# Fitting a minibinder to the rings and polar edges of VPS25

How do you cover a patch of aromatic rings and prolines when polar and charged side chains lie right beside it? A binder has to shield the nonpolar surface from water while leaving nearby polar groups either solvated or paired with a partner. That is the problem posed by this site on VPS25, a subunit of the ESCRT-II complex, here from a flowering plant of the Pentapetalae.

The target sequence: MQKLGEFKLPHFFNYPPYFTLQPVRDTREKQIQLWKELILDYCKTQKLFVIALEEEFPLFTNTVIERSLTNEAREAFLSALVSEGRAEWMDKGHRKCLILWHRIQDWADILLQFAKDNGLEDGVVTIEEIRFGTESQGTELHGIDRTILNRALKLLEQKGKLVVFKGTSTDDEGIKFSV

The starting design, a 94-residue minibinder: SEEERRKAVEIAAALLKKGALSPEEIRAIKDFFETYESVEFTEEEKQLLKSGALNSKNPKYAKLFIANEDNPDLALFGLYLYFIDLGKKIEAAQ

This is the structural model for those sequences.
């Protein structure tokens, strides 16, 4: 069983044709499903919120069997995630892809649960404390991507669940929950 | 062993030819691919599996080899993809 760091790879990862896009549509759809699941699981466990195609992404090359996904295959698999709402292209050139193993609404729900778990239902917290503070340590919020967090906060603010306010700089941004 | 591998390939080819498989047979052919996938099939092994698929009572198997005429490894992986999917469906039904 091959591992990528501490990440356990599926059995078929070492089957060389897994790295070649299936020409038959029925089997291609099944291959795409396996790659979507693998990409999401890897990104979630490694807390990798962005895949940059200009750099080597570890999952897209298997050095043991000397195989690498073509650019066509990489585009196909990431576009399938985008079509499903599990990823988003960050630029028109499709060079960077934001990975949403939780949808924005799911992240918003996680934020509300964080508030409840920490007695913050009517409290104040900073974005820095959410991303890197001791209360978020060991949770999915610790180290969360700023773009994802901002979108989840905007969703909750639109629902009246919190207010985002600024201090003297953008680094001082705070959140007042009203749950 | 080499003898065990040859027998396993013959059994898998026969299962492909049969085409209408029980859940136990689906697991067996899926396990075959998982056991032997890390080493490329020999040309003799590919011909046996291809013959089973081309003569299968399940026309999907033959179509994969016809569509992948120049690359039987893609056809074989296509078959494995079908059995992965079937295995998931069997587990969901239990």
């Amino acid at each position: 069983m091959q591992k990528l760091g501490e990440f356990k790879l599926p059995h078929f990862f070492n089957y060389p044709p897994y790295f070649t896009l299936q020409p038959v549509r029925d089997t291609r759809e099944k291959q795409i499903q396996l790659w979507k699941e693998l990409i999401l699981d890897y990104c979630k466990t490694q807390k990798l919120f962005v895949i940059a195609l200009e750099e080597e992404f570890p999952l897209f090359t298997n050095t043991v069997i000397e195989r690498s996904l073509t650019n066509e295959a990489r585009e196909a698999f990431l576009s399938a995630l985008v079509s499903e709402g599990r990823a988003e292209w960050m630029d028109k050139g499709h060079r960077k892809c934001l990975i949403l193993w939780h949808r924005i609404q799911d992240w918003a729900d996680i934020l509300l649960q964080f508030a409840k778990d920490n007695g913050l239902e009517d409290g104040v917290v900073t974005i820095e404390e959410i991303r890197f503070g001791t209360e978020s340590q060991g949770t999915e919020l610790h180290g969360i991507d700023r773009t994802i967090l901002n979108r989840a906060l905007k969703l909750l603010e639109q629902k009246g669940k919190l207010v985002v306010f600024k201090g003297t700089s953008t680094d001082d941004e705070g959140i007042k929950f009203s749950v | 062993s080499e003898e065990e591998r040859r027998k396993a390939v013959e059994i898998a080819a026969a299962l492909l030819k049969k085409g209408a498989l029980s859940p136990e047979e689906i697991r067996a052919i899926k396990d075959f691919f998982e056991t032997y996938e890390s080493v490329e099939f020999t040309e003799e092994e590919k011909q046996l599996l291809k013959s089973g698929a081309l003569n299968s009572k399940n026309p999907k198997y033959a179509k994969l080899f016809i569509a992948n005429e120049d690359n039987p490894d893609l056809a074989l992986f296509g078959l494995y993809l079908y059995f992965i999917d079937l295995g998931k469906k069997i587990e969901a039904a239990q």

Every structure and binding effect here is computed by a prediction model, so treat them as plausible estimates rather than measurements.

In the starting model, the binder's helix 5 lies along the site. Its L74 rests on target P17, F77 on target Y15, P17 and Y18, and Y80 on target F12 and Y15. Further along, binder L81 meets target K30 and Q31, binder Y82 and D85 also touch K30, and binder I84 covers target F12 and L34. Binder K88 pairs with target E37. From helix 2 and the following loop, binder F33, E34 and E37 approach target H11 and Y15. Note that both chains have an E37.

Each candidate is made from the current lead, the best design so far, and compared with it.

## Around the perimeter of the site

K88N is predicted to be tolerated, leaving binding about the same. The helix 5 lysine forms a salt bridge with target E37, while the shorter, neutral asparagine finds no lasting partner. Exposed salt bridges often contribute little because water solvates both charges well, which may be the case here. The starting design remains the current lead.

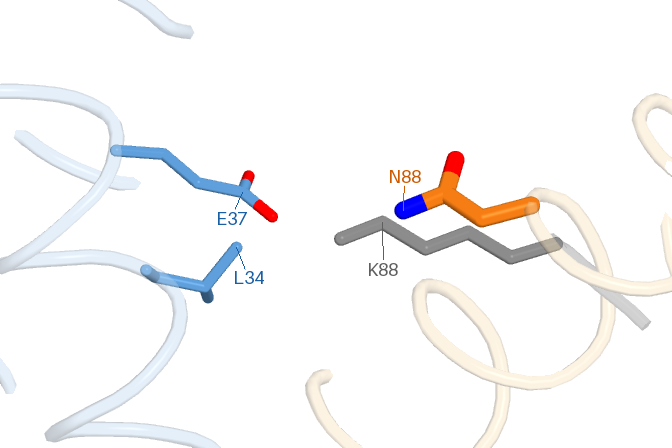
Binder mutation K88N beside target L34 and E37, with the old side chain in gray, the new one in orange and target residues in blue. Dashes in these pictures mark polar contacts in a single prediction; the description keeps to bonds found in a majority of the models.

E34T/L64S comes out far behind in the prediction. Binder E34, on helix 2, originally lies against target H11, and L64, on helix 4, only grazes target T27. With both replaced by small hydroxyl-bearing residues, the model cannot place the binder reliably. Threonine might fit helix 2 poorly, or the leucine might support the binder's fold, but the two effects cannot be separated.

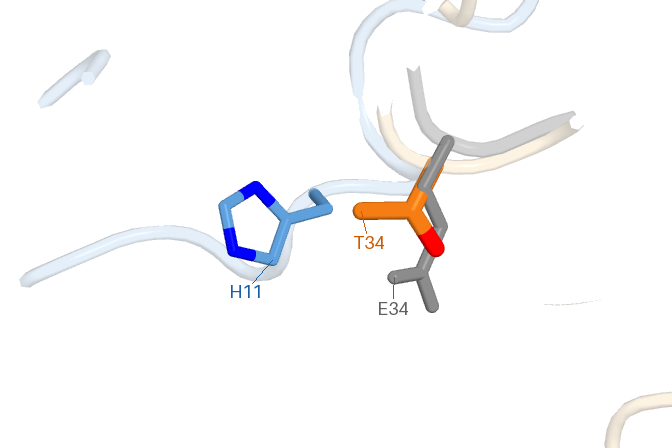
The binder's E34T mutation next to target H11.

F33I/L81N is predicted to weaken binding greatly. In the current lead, F33 on helix 2 sets its ring against target Y15, and L81 on helix 5 rests on target K30 and Q31. The candidate removes that ring and makes position 81 polar, and no dependable binding arrangement emerges. Either loss of nonpolar surface could be responsible.

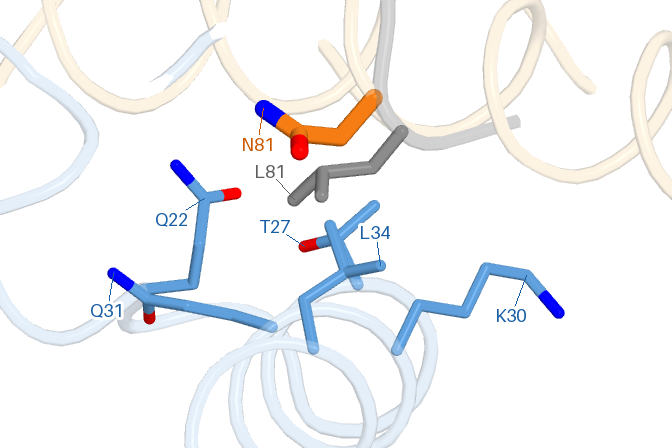
Binder L81N, laid onto the earlier design's pose, among target Q22, T27, K30, Q31 and L34.

With D73W, the modelled interaction gets much weaker. The helix 5 aspartate only brushes target P17. Tryptophan can stack well on proline, yet here the binder's placement becomes uncertain. The large ring may not fit, or the aspartate may help stabilize its own helix; the faint original contact does not explain the loss.

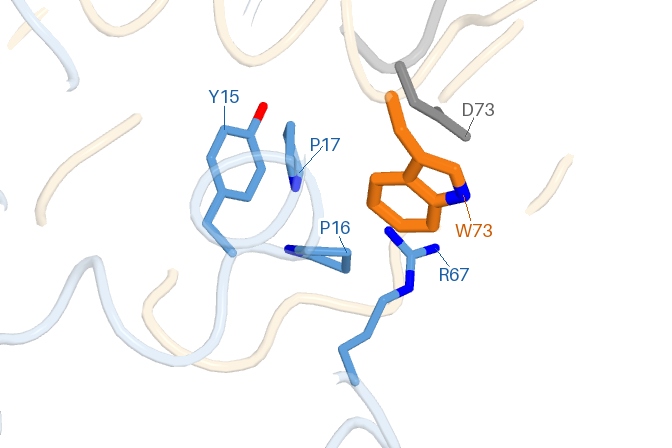
Binder D73W near target Y15, P16, P17 and R67.

## The middle of helix 5

E37I/Y80F comes out about level in the prediction. In the binder's loop, isoleucine keeps the glutamate's contact with target Y15 but gives up H11. At position 80, phenylalanine stays on target F12 and leaves Y15.

The surrounding contacts shift too. Binder N68 reaches target P23, binder F77 reaches target F12, and binder D73 gains a backbone hydrogen bond with target Y15. Meanwhile, binder E34, I84 and K88 lose target H11, L34 and E37, respectively. Gains and losses may roughly cancel, and neither mutation is carried forward.

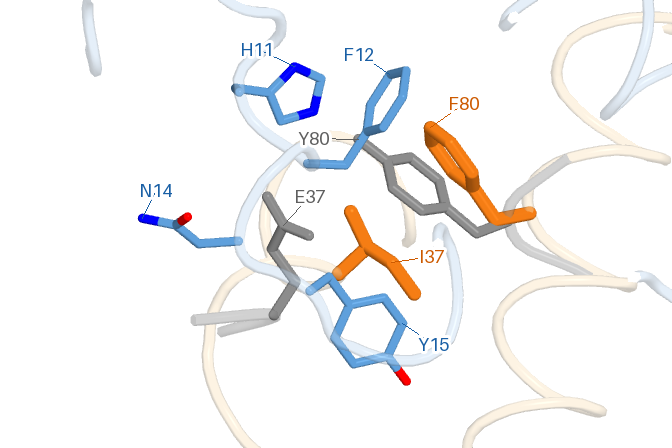
Binder E37I/Y80F with target H11, F12, N14 and Y15.

L81Q is expected to hurt badly. Leucine sits against target K30 and Q31, whereas glutamine leaves the model without a convincing complex. Although those target residues have polar tips, their stems are hydrocarbon. Leucine probably covers those stems, a job for which an amide is poorly suited.

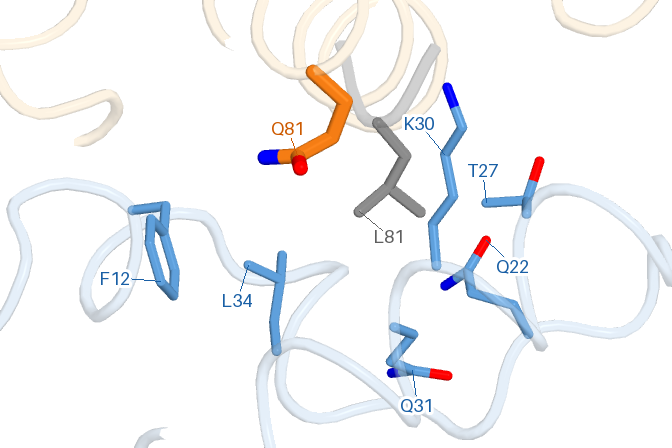
Binder L81Q surrounded by target residues including T27, K30, Q31 and L34.

Y80K is predicted to be severely damaging. The binder's tyrosine lies against the rings of target F12 and Y15, and with lysine there the docking becomes unreliable. Lysine can interact favorably with aromatic faces, but a flexible, charged chain seems a poor replacement for a broad ring here.

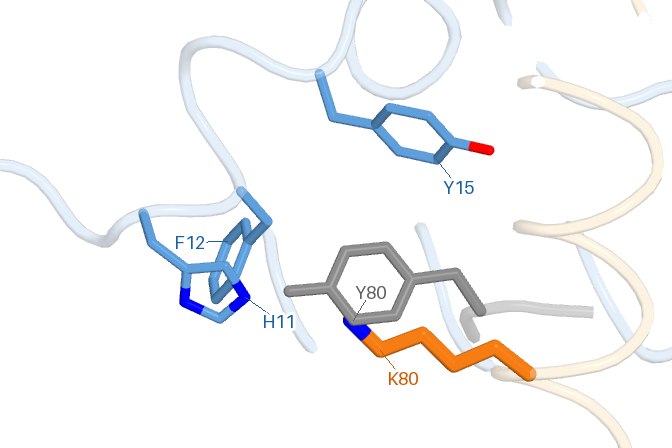
Binder Y80K facing target H11, F12 and Y15.

For L81S, the prediction is much weaker binding. Leucine's packing against target K30 and Q31 gives way to a complex the model cannot settle. Serine is much smaller than glutamine yet also does poorly, which suggests that the shared problem is the loss of leucine's nonpolar surface.

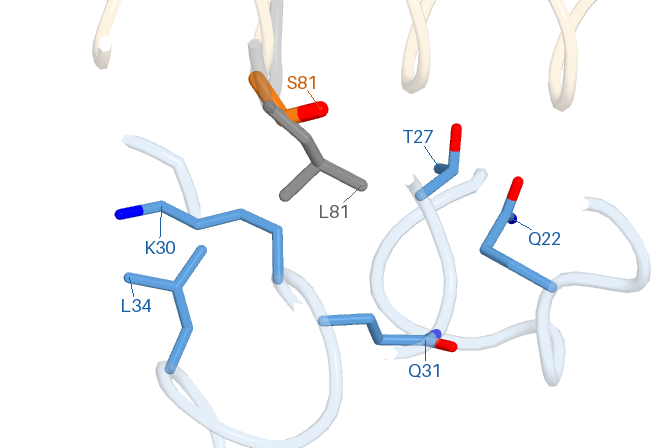
Binder L81S opposite target Q22, T27, K30, Q31 and L34.

L76F/L81Y falls far behind the current lead in the prediction. Binder L76 has no consistent contact with the target, while L81 sits on target K30 and Q31. Once both helix 5 leucines become aromatic, the binder has no well-defined position. Tyrosine may crowd the interface, or phenylalanine may disturb the binder's own packing.

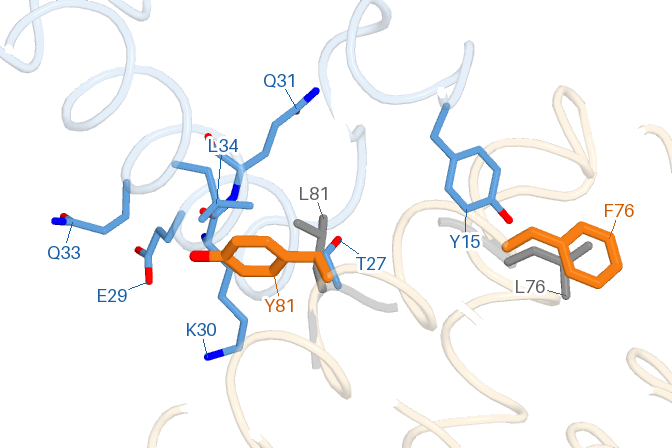
Binder L76F/L81Y, superimposed on the earlier design's pose, with target residues including Y15, K30, Q31 and L34.

Y80I makes the modelled interaction far weaker. Tyrosine spans target F12 and Y15, but isoleucine yields no trustworthy arrangement. Hydrophobicity alone is apparently insufficient at this position, perhaps because a side chain that branches close to the backbone cannot mimic a flat ring. The starting design is still the current lead.

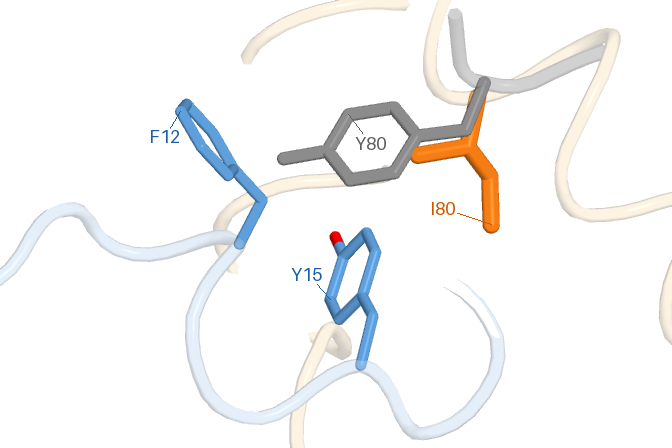
Binder Y80I beside target F12 and Y15.

## The loop and the near end of helix 5

E37K/L74Y is predicted to weaken binding sharply. Binder E37 originally touches target H11 and Y15, and binder L74 rests on target P17. The candidate reverses the charge at the loop position and adds bulk on helix 5, and the model loses track of how the chains meet. Neither mutation can be blamed individually.

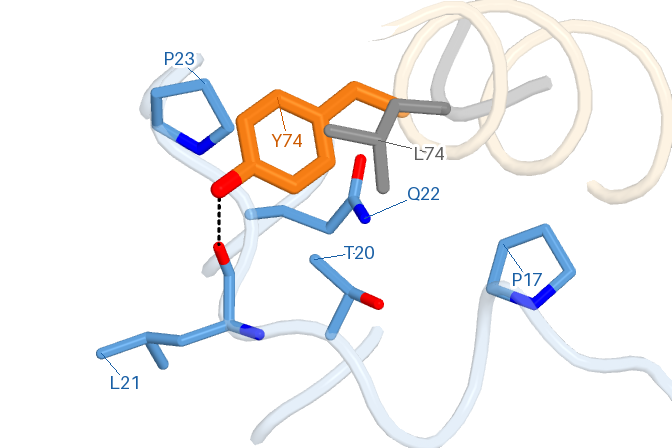
Binder L74Y near target P17, T20, L21, Q22 and P23.

E37P/L74D is predicted to strengthen binding. Proline keeps the loop's contact with target Y15 and drops the one with H11. Aspartate exchanges leucine's packing on target P17 for a hydrogen bond to target Q22. Elsewhere, binder Y36 gains a backbone hydrogen bond with target Y15, and binder I84 loses touch with target L34.

Proline restricts the backbone and may hold the loop in a useful shape, while a carboxylate is a natural partner for glutamine's amide. Either or both could account for the gain. The pair is carried forward as the current lead.

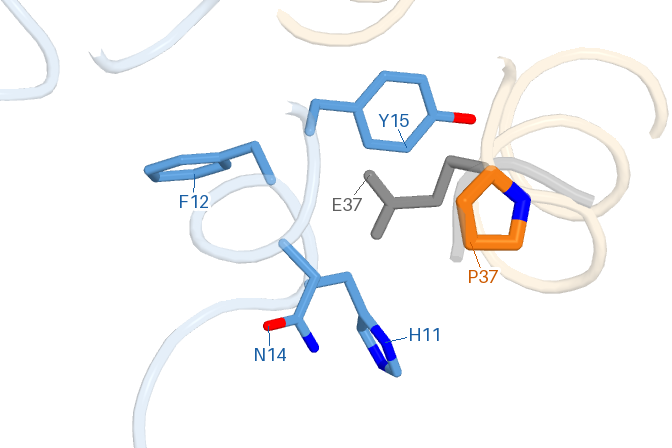
Binder E37P alongside target H11, F12, N14 and Y15.

## Around target H11 and Y15

Y80N comes out behind in the prediction. Where tyrosine presses against target F12 and Y15, asparagine only skims H11 and Y15. Binder F77, L81 and I84 pick up contacts with target T27, L34 and H11, respectively, but these apparently do not make up for the missing ring. Tyrosine stays.

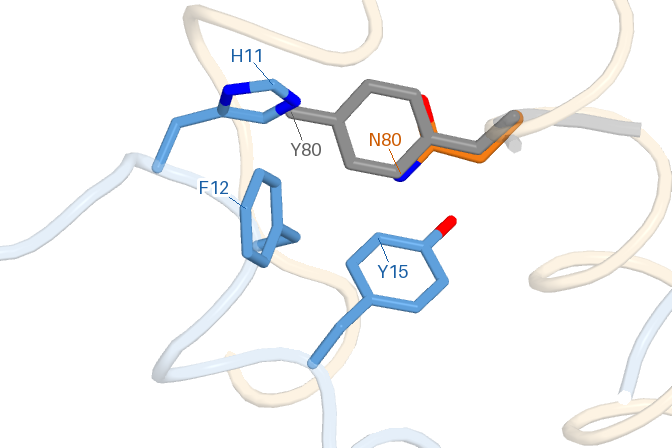
Binder Y80N with target H11, F12 and Y15.

E34D is predicted to be advantageous. Aspartate preserves the glutamate's charge and its packing against target H11, and the residue now also makes a backbone hydrogen bond with that histidine. Binder P37 gains contact with target N14. Shortening the side chain by one methylene may let helix 2 and the loop settle more snugly. The current lead now carries E34D/E37P/L74D.

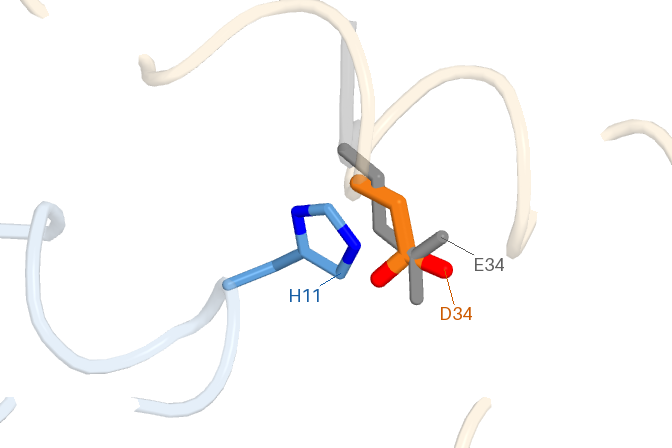
Binder E34D next to target H11.

With Y80F, the modelled interaction becomes much weaker. Phenylalanine still contacts target F12 and Y15, as tyrosine does, and the losses appear elsewhere. The backbone hydrogen bonds from binder D34 to target H11 and from binder Y36 to target Y15 disappear, along with binder P37's contact with target N14.

The tyrosine hydroxyl may help position this neighboring stretch, although it has no evident hydrogen bond to the target. The same mutation is tolerated alongside E37I in the starting design, so its cost seems to depend on its surroundings.

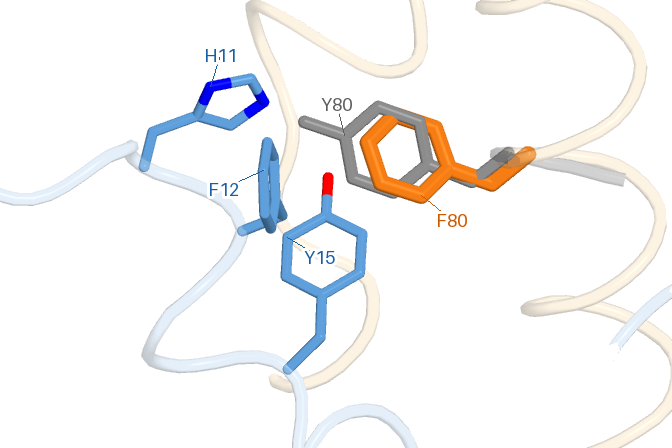
Binder Y80F against target H11, F12 and Y15.

S38W is expected to hurt. The loop serine touches target Y15, and tryptophan extends that contact to P17, while binder D74 gains packing against target Q22. However, binder D34 loses its backbone hydrogen bond with target H11, and binder P37 and V39 come away from target N14 and P16. The bulky ring probably earns its contact by displacing the rest of the loop.

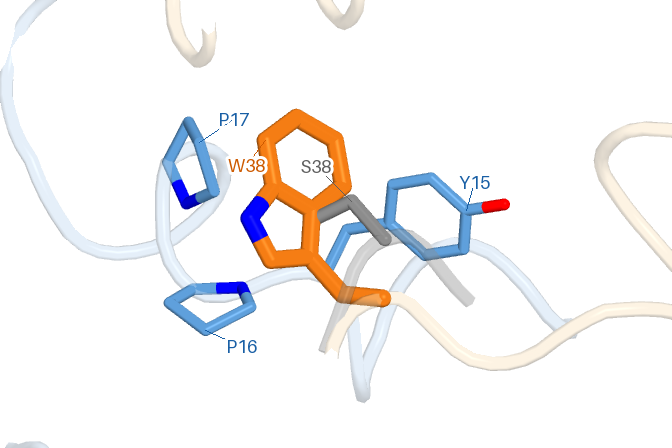
Binder S38W beside target Y15, P16 and P17.

D34V is predicted to be highly damaging. Valine still rests on target H11 but lacks the backbone hydrogen bond seen with aspartate. Binder P37 loses target N14, and the salt bridge from binder K88 to target E37 breaks. The missing charge could matter, as could valine's branching near the backbone, which helices accommodate poorly. The earlier threonine shares both features, though it came with a second mutation. Aspartate is retained.

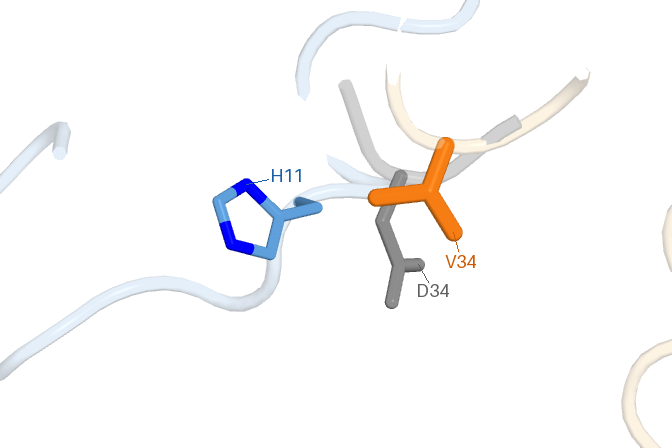
Binder D34V next to target H11.

## The charged edge

K88R leaves predicted binding essentially unchanged. Arginine maintains lysine's salt bridge with target E37, as its positive charge would suggest. Binder D34's backbone hydrogen bond with target H11 disappears at no clear cost, so that bond alone is unlikely to explain the preference for aspartate. The current lead keeps its lysine.

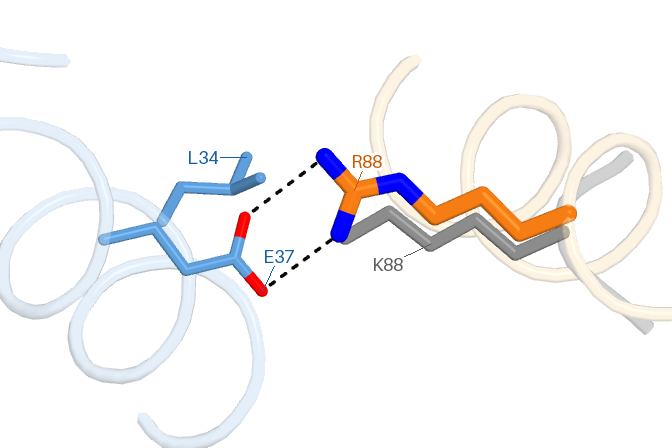
Binder K88R near target L34 and E37.

## What VPS25 wants from a binder

The best design overall carries E34D/E37P/L74D. It is predicted to bind far better than the starting design, and the model is confident in its interface.

Its sequence: SEEERRKAVEIAAALLKKGALSPEEIRAIKDFFDTYPSVEFTEEEKQLLKSGALNSKNPKYAKLFIANEDNPDDALFGLYLYFIDLGKKIEAAQ

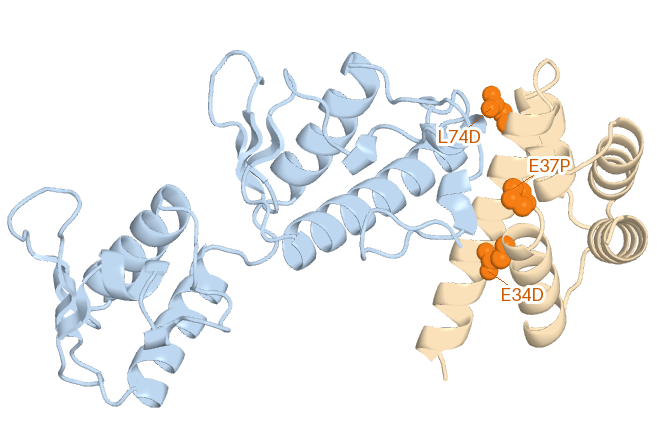
The whole final complex, with the target in pale blue, the binder in pale orange and the side chains changed by E34D/E37P/L74D as orange spheres.

The predictions favor an aromatic and aliphatic face on helix 5. Binder F77 covers target Y15, P17, Y18 and Q22, and binder I84 meets target F12, though neither position is varied here. The stronger evidence is for tyrosine at 80, against target F12 and Y15, and leucine at 81, against target K30 and Q31. Lysine, isoleucine and asparagine are all disfavored at 80, as is phenylalanine in the best design. At 81, avoid polar replacements such as glutamine and serine.

Beside that face, the predictions favor a close fit along target H11 through P16. Binder F33 and Y36 make backbone hydrogen bonds with target Y15, and the short, acidic aspartate is the preferred residue among those tried at 34. Proline at binder position 37 and aspartate at 74, which bonds to target Q22, are supported as a pair. Avoid valine at 34 and tryptophan at 38 or 73. Binder position 88 appears more forgiving, with little predicted change whether arginine keeps the salt bridge or asparagine gives it up.